# Editing an antibody Fv against an Atopostipes bis(5'-nucleosyl)-tetraphosphatase

The starting design was an antibody Fv that sat on a largely helical surface of the symmetrical bis(5'-nucleosyl)-tetraphosphatase from Atopostipes, mainly through its heavy chain (HC), with little contact from its light chain (LC).

Target sequence: MINSEPVVYSGMYTSYTREQLIDLVKKKMSKKRFEHVLRVEKTAIQLAREYAADVEKASIAALLHDVAKEQSEAEMRDIVISENLNLDLLQFGSQIWHAPVGSILAEREYGISDDEILEAIKYHTIAAPEMSLIAQIIFVADYIEPGRTHEAAKEARKLASYSLRDAVRFEITQTIKYLVEKEERIYPSAIDAYNAWIERKMS

Starting design: VH: QVQLVQSGAEVKKPGASVKVSCKASGYTQLFYYTQWVRQAPGQGLEWMGEIFFWEAEPEYTENFKDRVTMTRDTSTSTVYMELSSLRSEDTAVYYCARQLPRRLKTPPRVVWGQGTLVTVSS VL: DIQMTQSPSSLSASVGDRVTITCGASENNDEGLNWYQQKPGKAPKLLIYGVSNLTDGVPSRFSGSGSGTDFTLTISSLQPEDFATYYCQNSHILPWTFGQGTKVEIK

All structures and binding outcomes were computed, not measured. Numbering is sequential along each chain.

HC F31 lay among target Q46, L47, I144, A160 and S161, with HC Y33, F52 and W54 covering neighbouring helical surface. HC CDR3 reached target Y51 and Y162. Each variant was made from, and compared with, the best design so far, called the parent sequence.

## Variant 1

The edits were F to V at HC position 31, R to S at HC position 102 and W to Y at LC position 96. HC F31 had packed between target helices, HC R102 had hydrogen-bonded backbone to backbone with target Y162, and LC W96 had no steady contact.

With these edits, predicted affinity fell sharply, and they were discarded. No reliable pose emerged. Valine may have been too small to replace the ring, though no edit was tested alone.

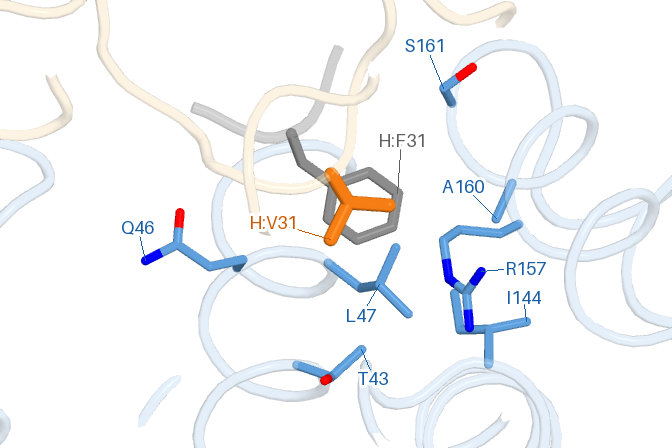
F to V at HC position 31 near target L47, I144 and A160, with the old side chain gray, the new orange and target residues blue. Here and below, any dashes link polar atoms that lie close in one sampled model; some don't hold up in repeat predictions, and the text doesn't count them.

## Variant 2

The edits were R to Q at HC position 102 and L to G at HC position 104. The arginine had sat close to target R165, while the leucine had no lasting contact.

When both were introduced, predicted affinity rose, and this became the parent sequence. HC Q102 kept the backbone bond to target Y162 and packed against target M202; HC G104 stayed clear. Relief of repulsion between the arginines plausibly helped.

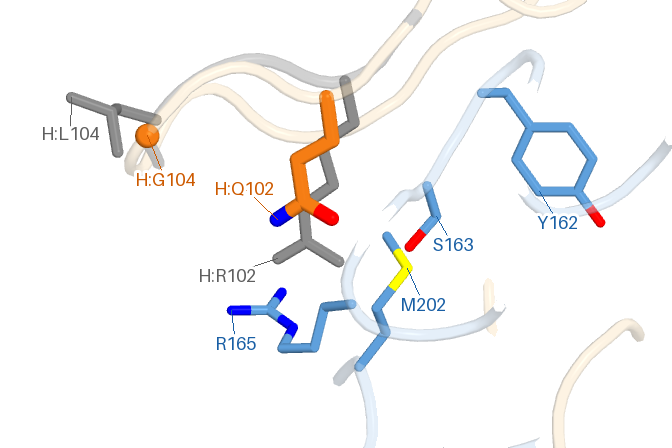
R to Q at HC position 102 and L to G at 104, with target Y162, R165 and M202.

## Variant 3

The edits were Y to L at HC position 32, which had grazed target S161, and P to D at HC position 101, which had rested on target E50 and Y51.

Relative to the parent sequence, the predicted interaction was much weaker, and the pair was dropped. The complex could not be placed confidently. Aspartate may have loosened the loop and been repelled by target E50.

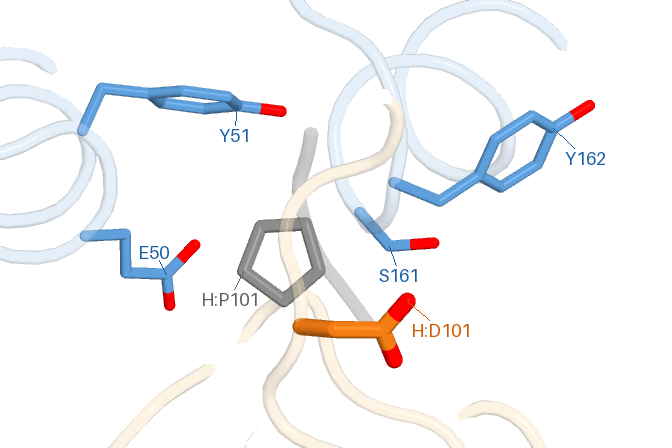
P to D at HC position 101, with target E50, Y51 and Y162.

## Variant 4

The edits were Y to M at HC position 33, which had packed against target K158 and S161, and L to V at HC position 100, which had brushed target Y162.

So modified, the binder lost much predicted affinity, and neither edit was kept. No dependable pose was found. Flexible methionine may have been a poor substitute for a flat ring.

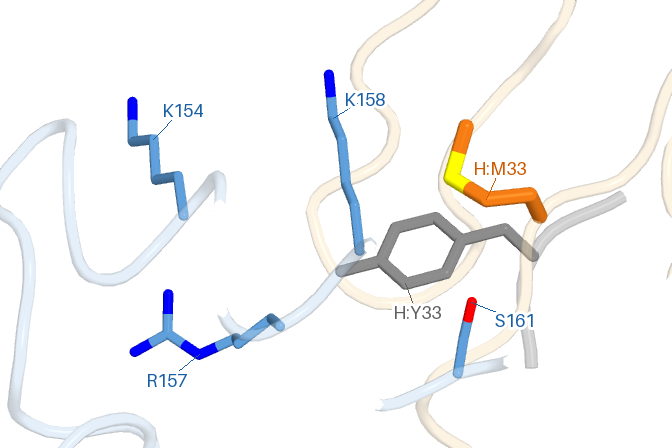
Y to M at HC position 33, with target R157, K158 and S161.

## Variant 5

The edits were Y to F at HC position 33, W to F at HC position 54 and D to Y at LC position 30. HC Y33 had touched target K158 and S161, HC W54 had covered target K42, T43 and Q46, and LC D30 had no steady contact.

Our model suggested that these edits hindered recognition, so the parent sequence stood. HC F33 added target R157, HC F54 lost target T43, and LC Y30 remained unengaged. A salt bridge between LC E31 and target R169 also disappeared. The smaller ring at HC position 54 may have cost useful packing.

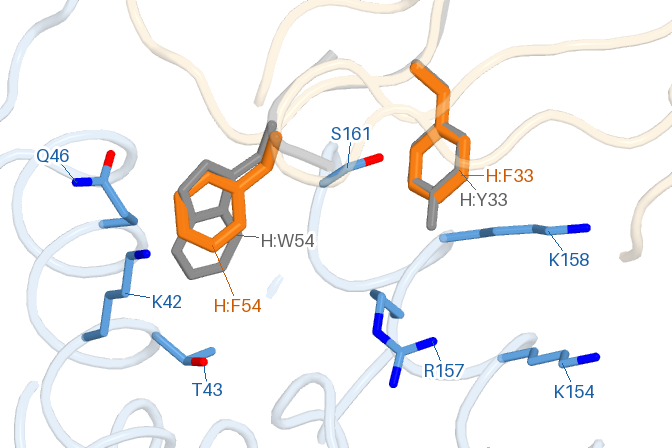
Y to F at HC position 33 and W to F at 54, with target K42, T43, Q46, R157 and K158.

## Variant 6

The edits were L to F at HC position 30, which had leaned on target I2, and Y to W at LC position 49, a framework site without steady contact.

With these edits, predicted affinity stayed about where it was, and neither was adopted. HC F30 only skimmed target N3 and Q46, and LC W49 stayed clear, suggesting that the extra bulk found little to fill.

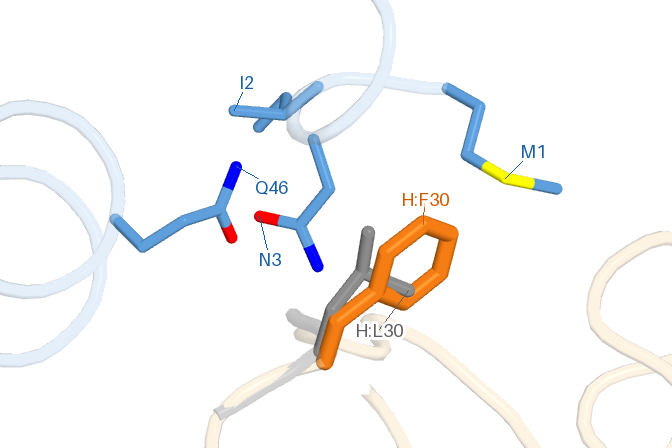
L to F at HC position 30, with target I2, N3 and Q46.

## Variant 7

The edits were E to I at HC position 50 and E to Y at HC position 59. In the parent sequence, both glutamates had formed salt bridges with target K158.

When both were replaced, predicted affinity dropped steeply, and the variant was set aside. It had no trustworthy pose. Target K158 probably needed at least one acidic partner.

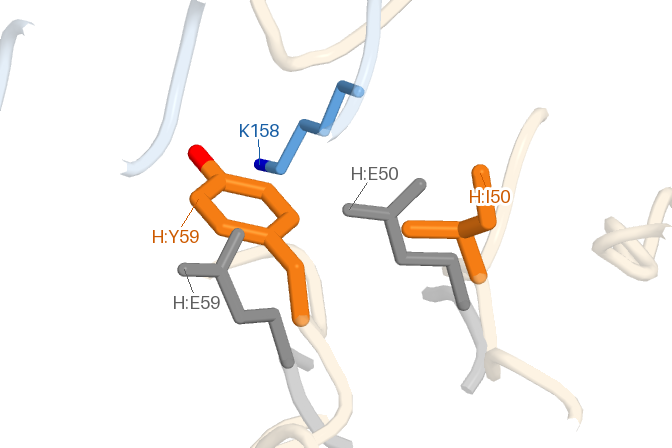
E to I at HC position 50 and E to Y at 59, laid onto the earlier pose beside target K158.

## Variant 8

The edits were Y to F at HC position 33, E to L at HC position 55 and R to I at HC position 103. The tyrosine had touched target K158 and S161, the glutamate had rested on target P146, and the arginine had hydrogen-bonded to the backbone of target E50.

Relative to the parent sequence, the predicted interaction was stronger, and all three were carried forward. HC F33 again added target R157, HC L55 packed on target P146, and HC I103 met target Y51. Nonpolar side chains plausibly suited these two target rings better than charged ones. The gain also suggested that HC F33 had not caused the decline in variant 5.

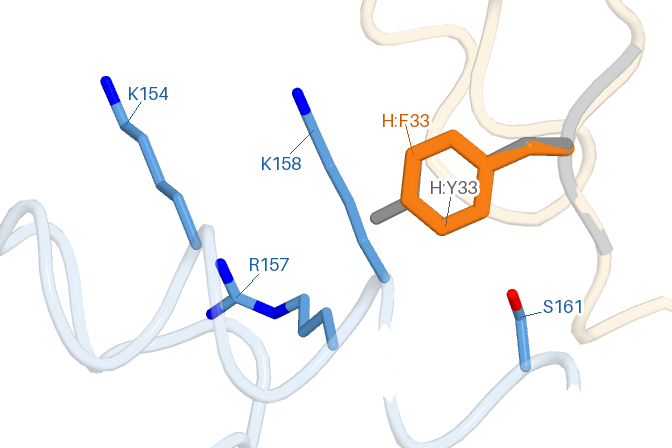
Y to F at HC position 33, with target R157, K158 and S161.

## Variant 9

The edits were F to G at HC position 33, which had covered target R157, K158 and S161, and P to S at HC position 101, which had rested on target Y51.

Through these edits, predicted affinity fell greatly, and both were rejected. The pose shifted: HC G33 merely grazed target Y162, and HC F31 lost target I144. HC S101 hydrogen-bonded to target E50 and the backbone of target S161, apparently without making up for the lost packing.

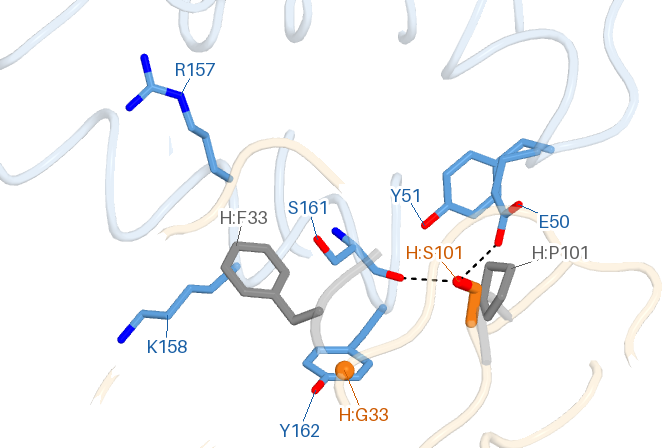
F to G at HC position 33 and P to S at 101, with target E50, Y51, R157 and K158.

## Variant 10

The edits were Q to G at HC position 29, which had packed against target R49 and E50, and P to L at HC position 108, which had brushed target M202.

Our model suggested that the pair enhanced recognition, making this the parent sequence. HC G29 only skimmed target N3 and E50, while HC L108 packed on target Y162. LC E31 moved away from the like-charged target D166 and paired with target K201. These gains may have outweighed lost contacts, including that of LC L94 with target K158.

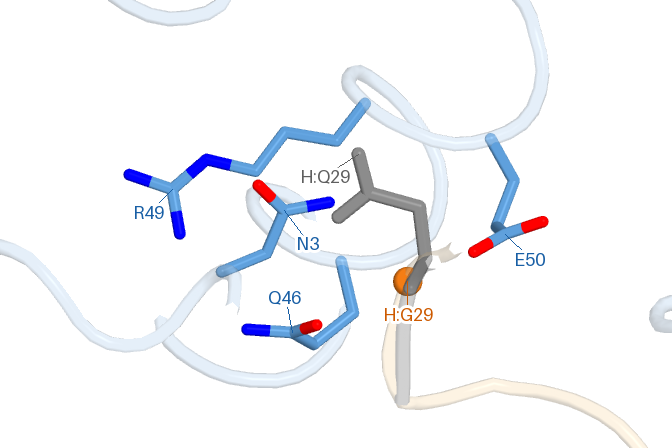
Q to G at HC position 29, with target N3, R49 and E50.

## Variant 11

The edits were I to L at HC position 103, which had touched target Y51, and N to S at LC position 53, which had no steady contact.

With these edits, predicted affinity was essentially unchanged, and the parent sequence was retained. HC L103 also packed on target Y51, suggesting that either aliphatic shape served. LC S53 hydrogen-bonded to the backbone of target S203 without evident benefit.

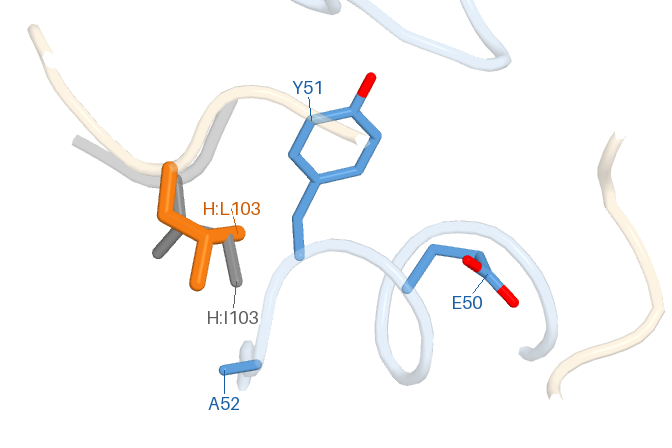
I to L at HC position 103, with target E50, Y51 and A52.

## Variant 12

The edits were L to N at HC position 30 and P to Y at HC position 101, which had packed against target Q46 and Y51, respectively.

When these were introduced, predicted affinity fell markedly, and they were abandoned. HC N30 hydrogen-bonded to target Q46, and HC Y101 spread across target E50, Y51, S161 and Y162. However, HC R98 lost its salt bridge to target E50, and HC F31 lost target Q46. As in variants 3 and 9, proline may have been needed to shape the loop.

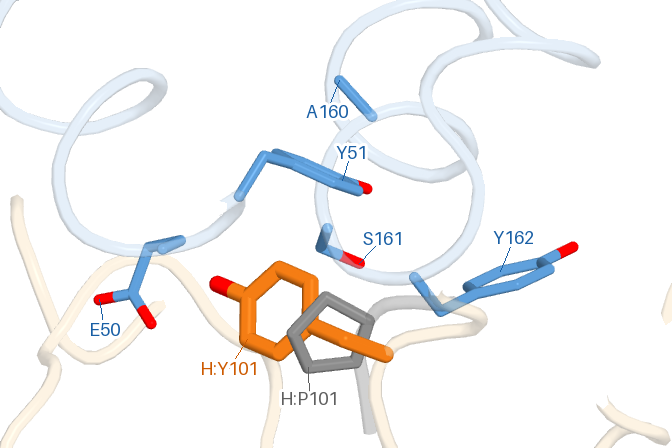
P to Y at HC position 101, with target E50, Y51, S161 and Y162.

## Variant 13

The edits were Q to P at HC position 99, which had lain against target Y162, and S to D at LC position 91, which had no lasting contact.

Relative to the parent sequence, the predicted interaction was neither clearly stronger nor weaker, so neither was kept. HC P99 still packed on target Y162, which LC D91 just reached. That packing apparently did not require glutamine's amide.

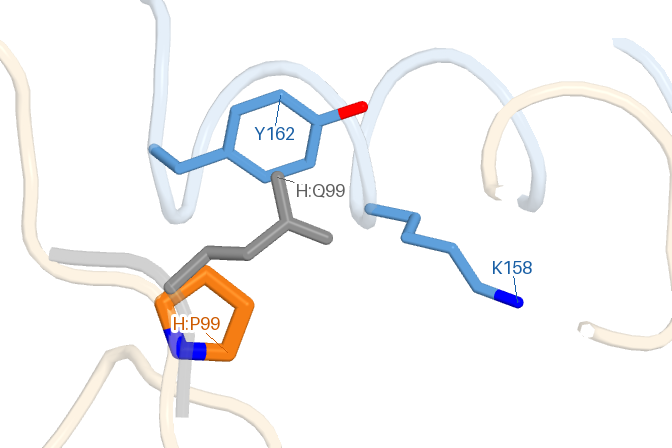
Q to P at HC position 99, with target K158 and Y162.

## Variant 14

The edits were F to L at HC position 33, which had covered target R157, K158 and S161, and F to M at HC position 52, which had touched target R157.

So modified, the binder had far lower predicted affinity, and the edits were dropped. HC L33 kept only target K158, and HC M52 touched target R157 and K158. HC W54 gained target R157 but lost target K42 and Q46. The rings may have braced the interface by lying along the long basic side chains.

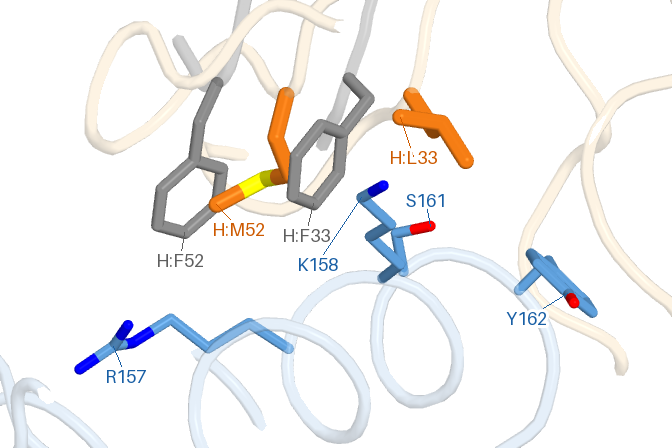
F to L at HC position 33 and F to M at 52, with target R157, K158 and S161.

## Variant 15

The edits were F to R at HC position 31, which had contacted target Q46, L47, E50, I144, R157, A160 and S161, and L to V at HC position 55, which had rested on target P146.

Our model suggested that these edits strongly hindered recognition, and the parent sequence remained. HC V55 still touched target P146. HC R31 formed a salt bridge with target E50, while HC R98 lost its own. HC R31 also lacked contact with target I144, R157 and S161, suggesting that charge could not replace aromatic packing.

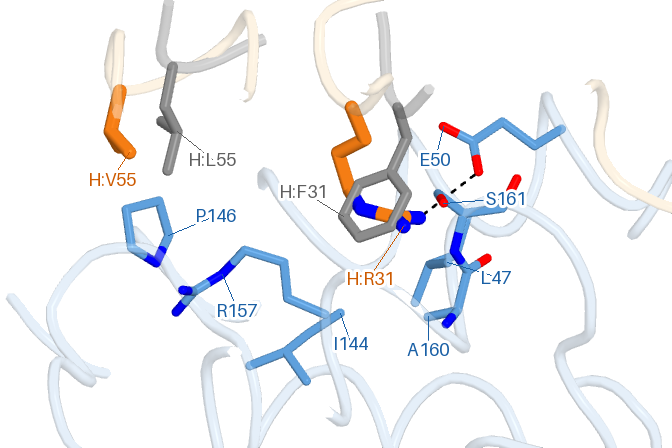
F to R at HC position 31 and L to V at 55, with target L47, E50, I144 and P146.

## What the predictions favored

The best design was variant 10, which combined the edits of variants 2, 8 and 10. It had a confidently modelled interface and was predicted to bind far better than the start.

Final design: VH: QVQLVQSGAEVKKPGASVKVSCKASGYTGLFYFTQWVRQAPGQGLEWMGEIFFWLAEPEYTENFKDRVTMTRDTSTSTVYMELSSLRSEDTAVYYCARQLPQIGKTPLRVVWGQGTLVTVSS VL: DIQMTQSPSSLSASVGDRVTITCGASENNDEGLNWYQQKPGKAPKLLIYGVSNLTDGVPSRFSGSGSGTDFTLTISSLQPEDFATYYCQNSHILPWTFGQGTKVEIK

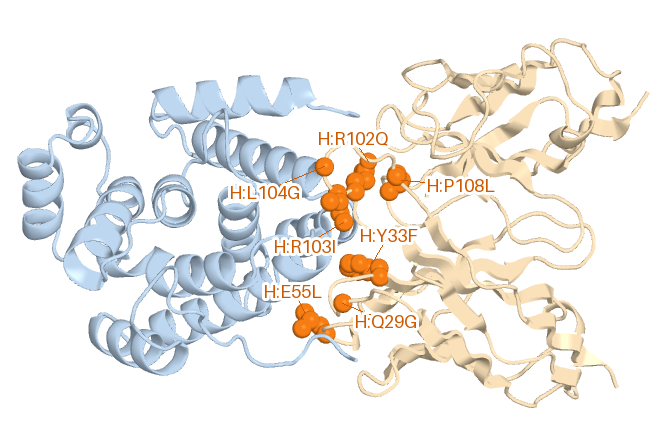
The final complex, with the target pale blue, the binder pale orange and side chains differing from the start as orange spheres.

Because edits came in groups, individual preferences remained inferences. The predictions favored aromatic rings at the core: HC F31 against target L47, I144 and A160, HC F33 and F52 along target R157 and K158, and HC W54 over target K42, T43 and Q46. Around these, they favored aliphatic side chains at HC positions 55, 103 and 108, facing target P146, Y51 and Y162, respectively. They also favored proline at HC position 101 and neutral glutamine at 102, its backbone bonded to target Y162. Favored charges had opposite partners: HC E50 with target K158, HC R98 with target E50, and LC E31 with target K201.

The predictions argued against shrinking the core rings or making them nonaromatic, replacing HC P101, removing both acids near target K158, and placing positive charge beside target R165. New hydrogen bonds and salt bridges did not compensate for disrupted core packing.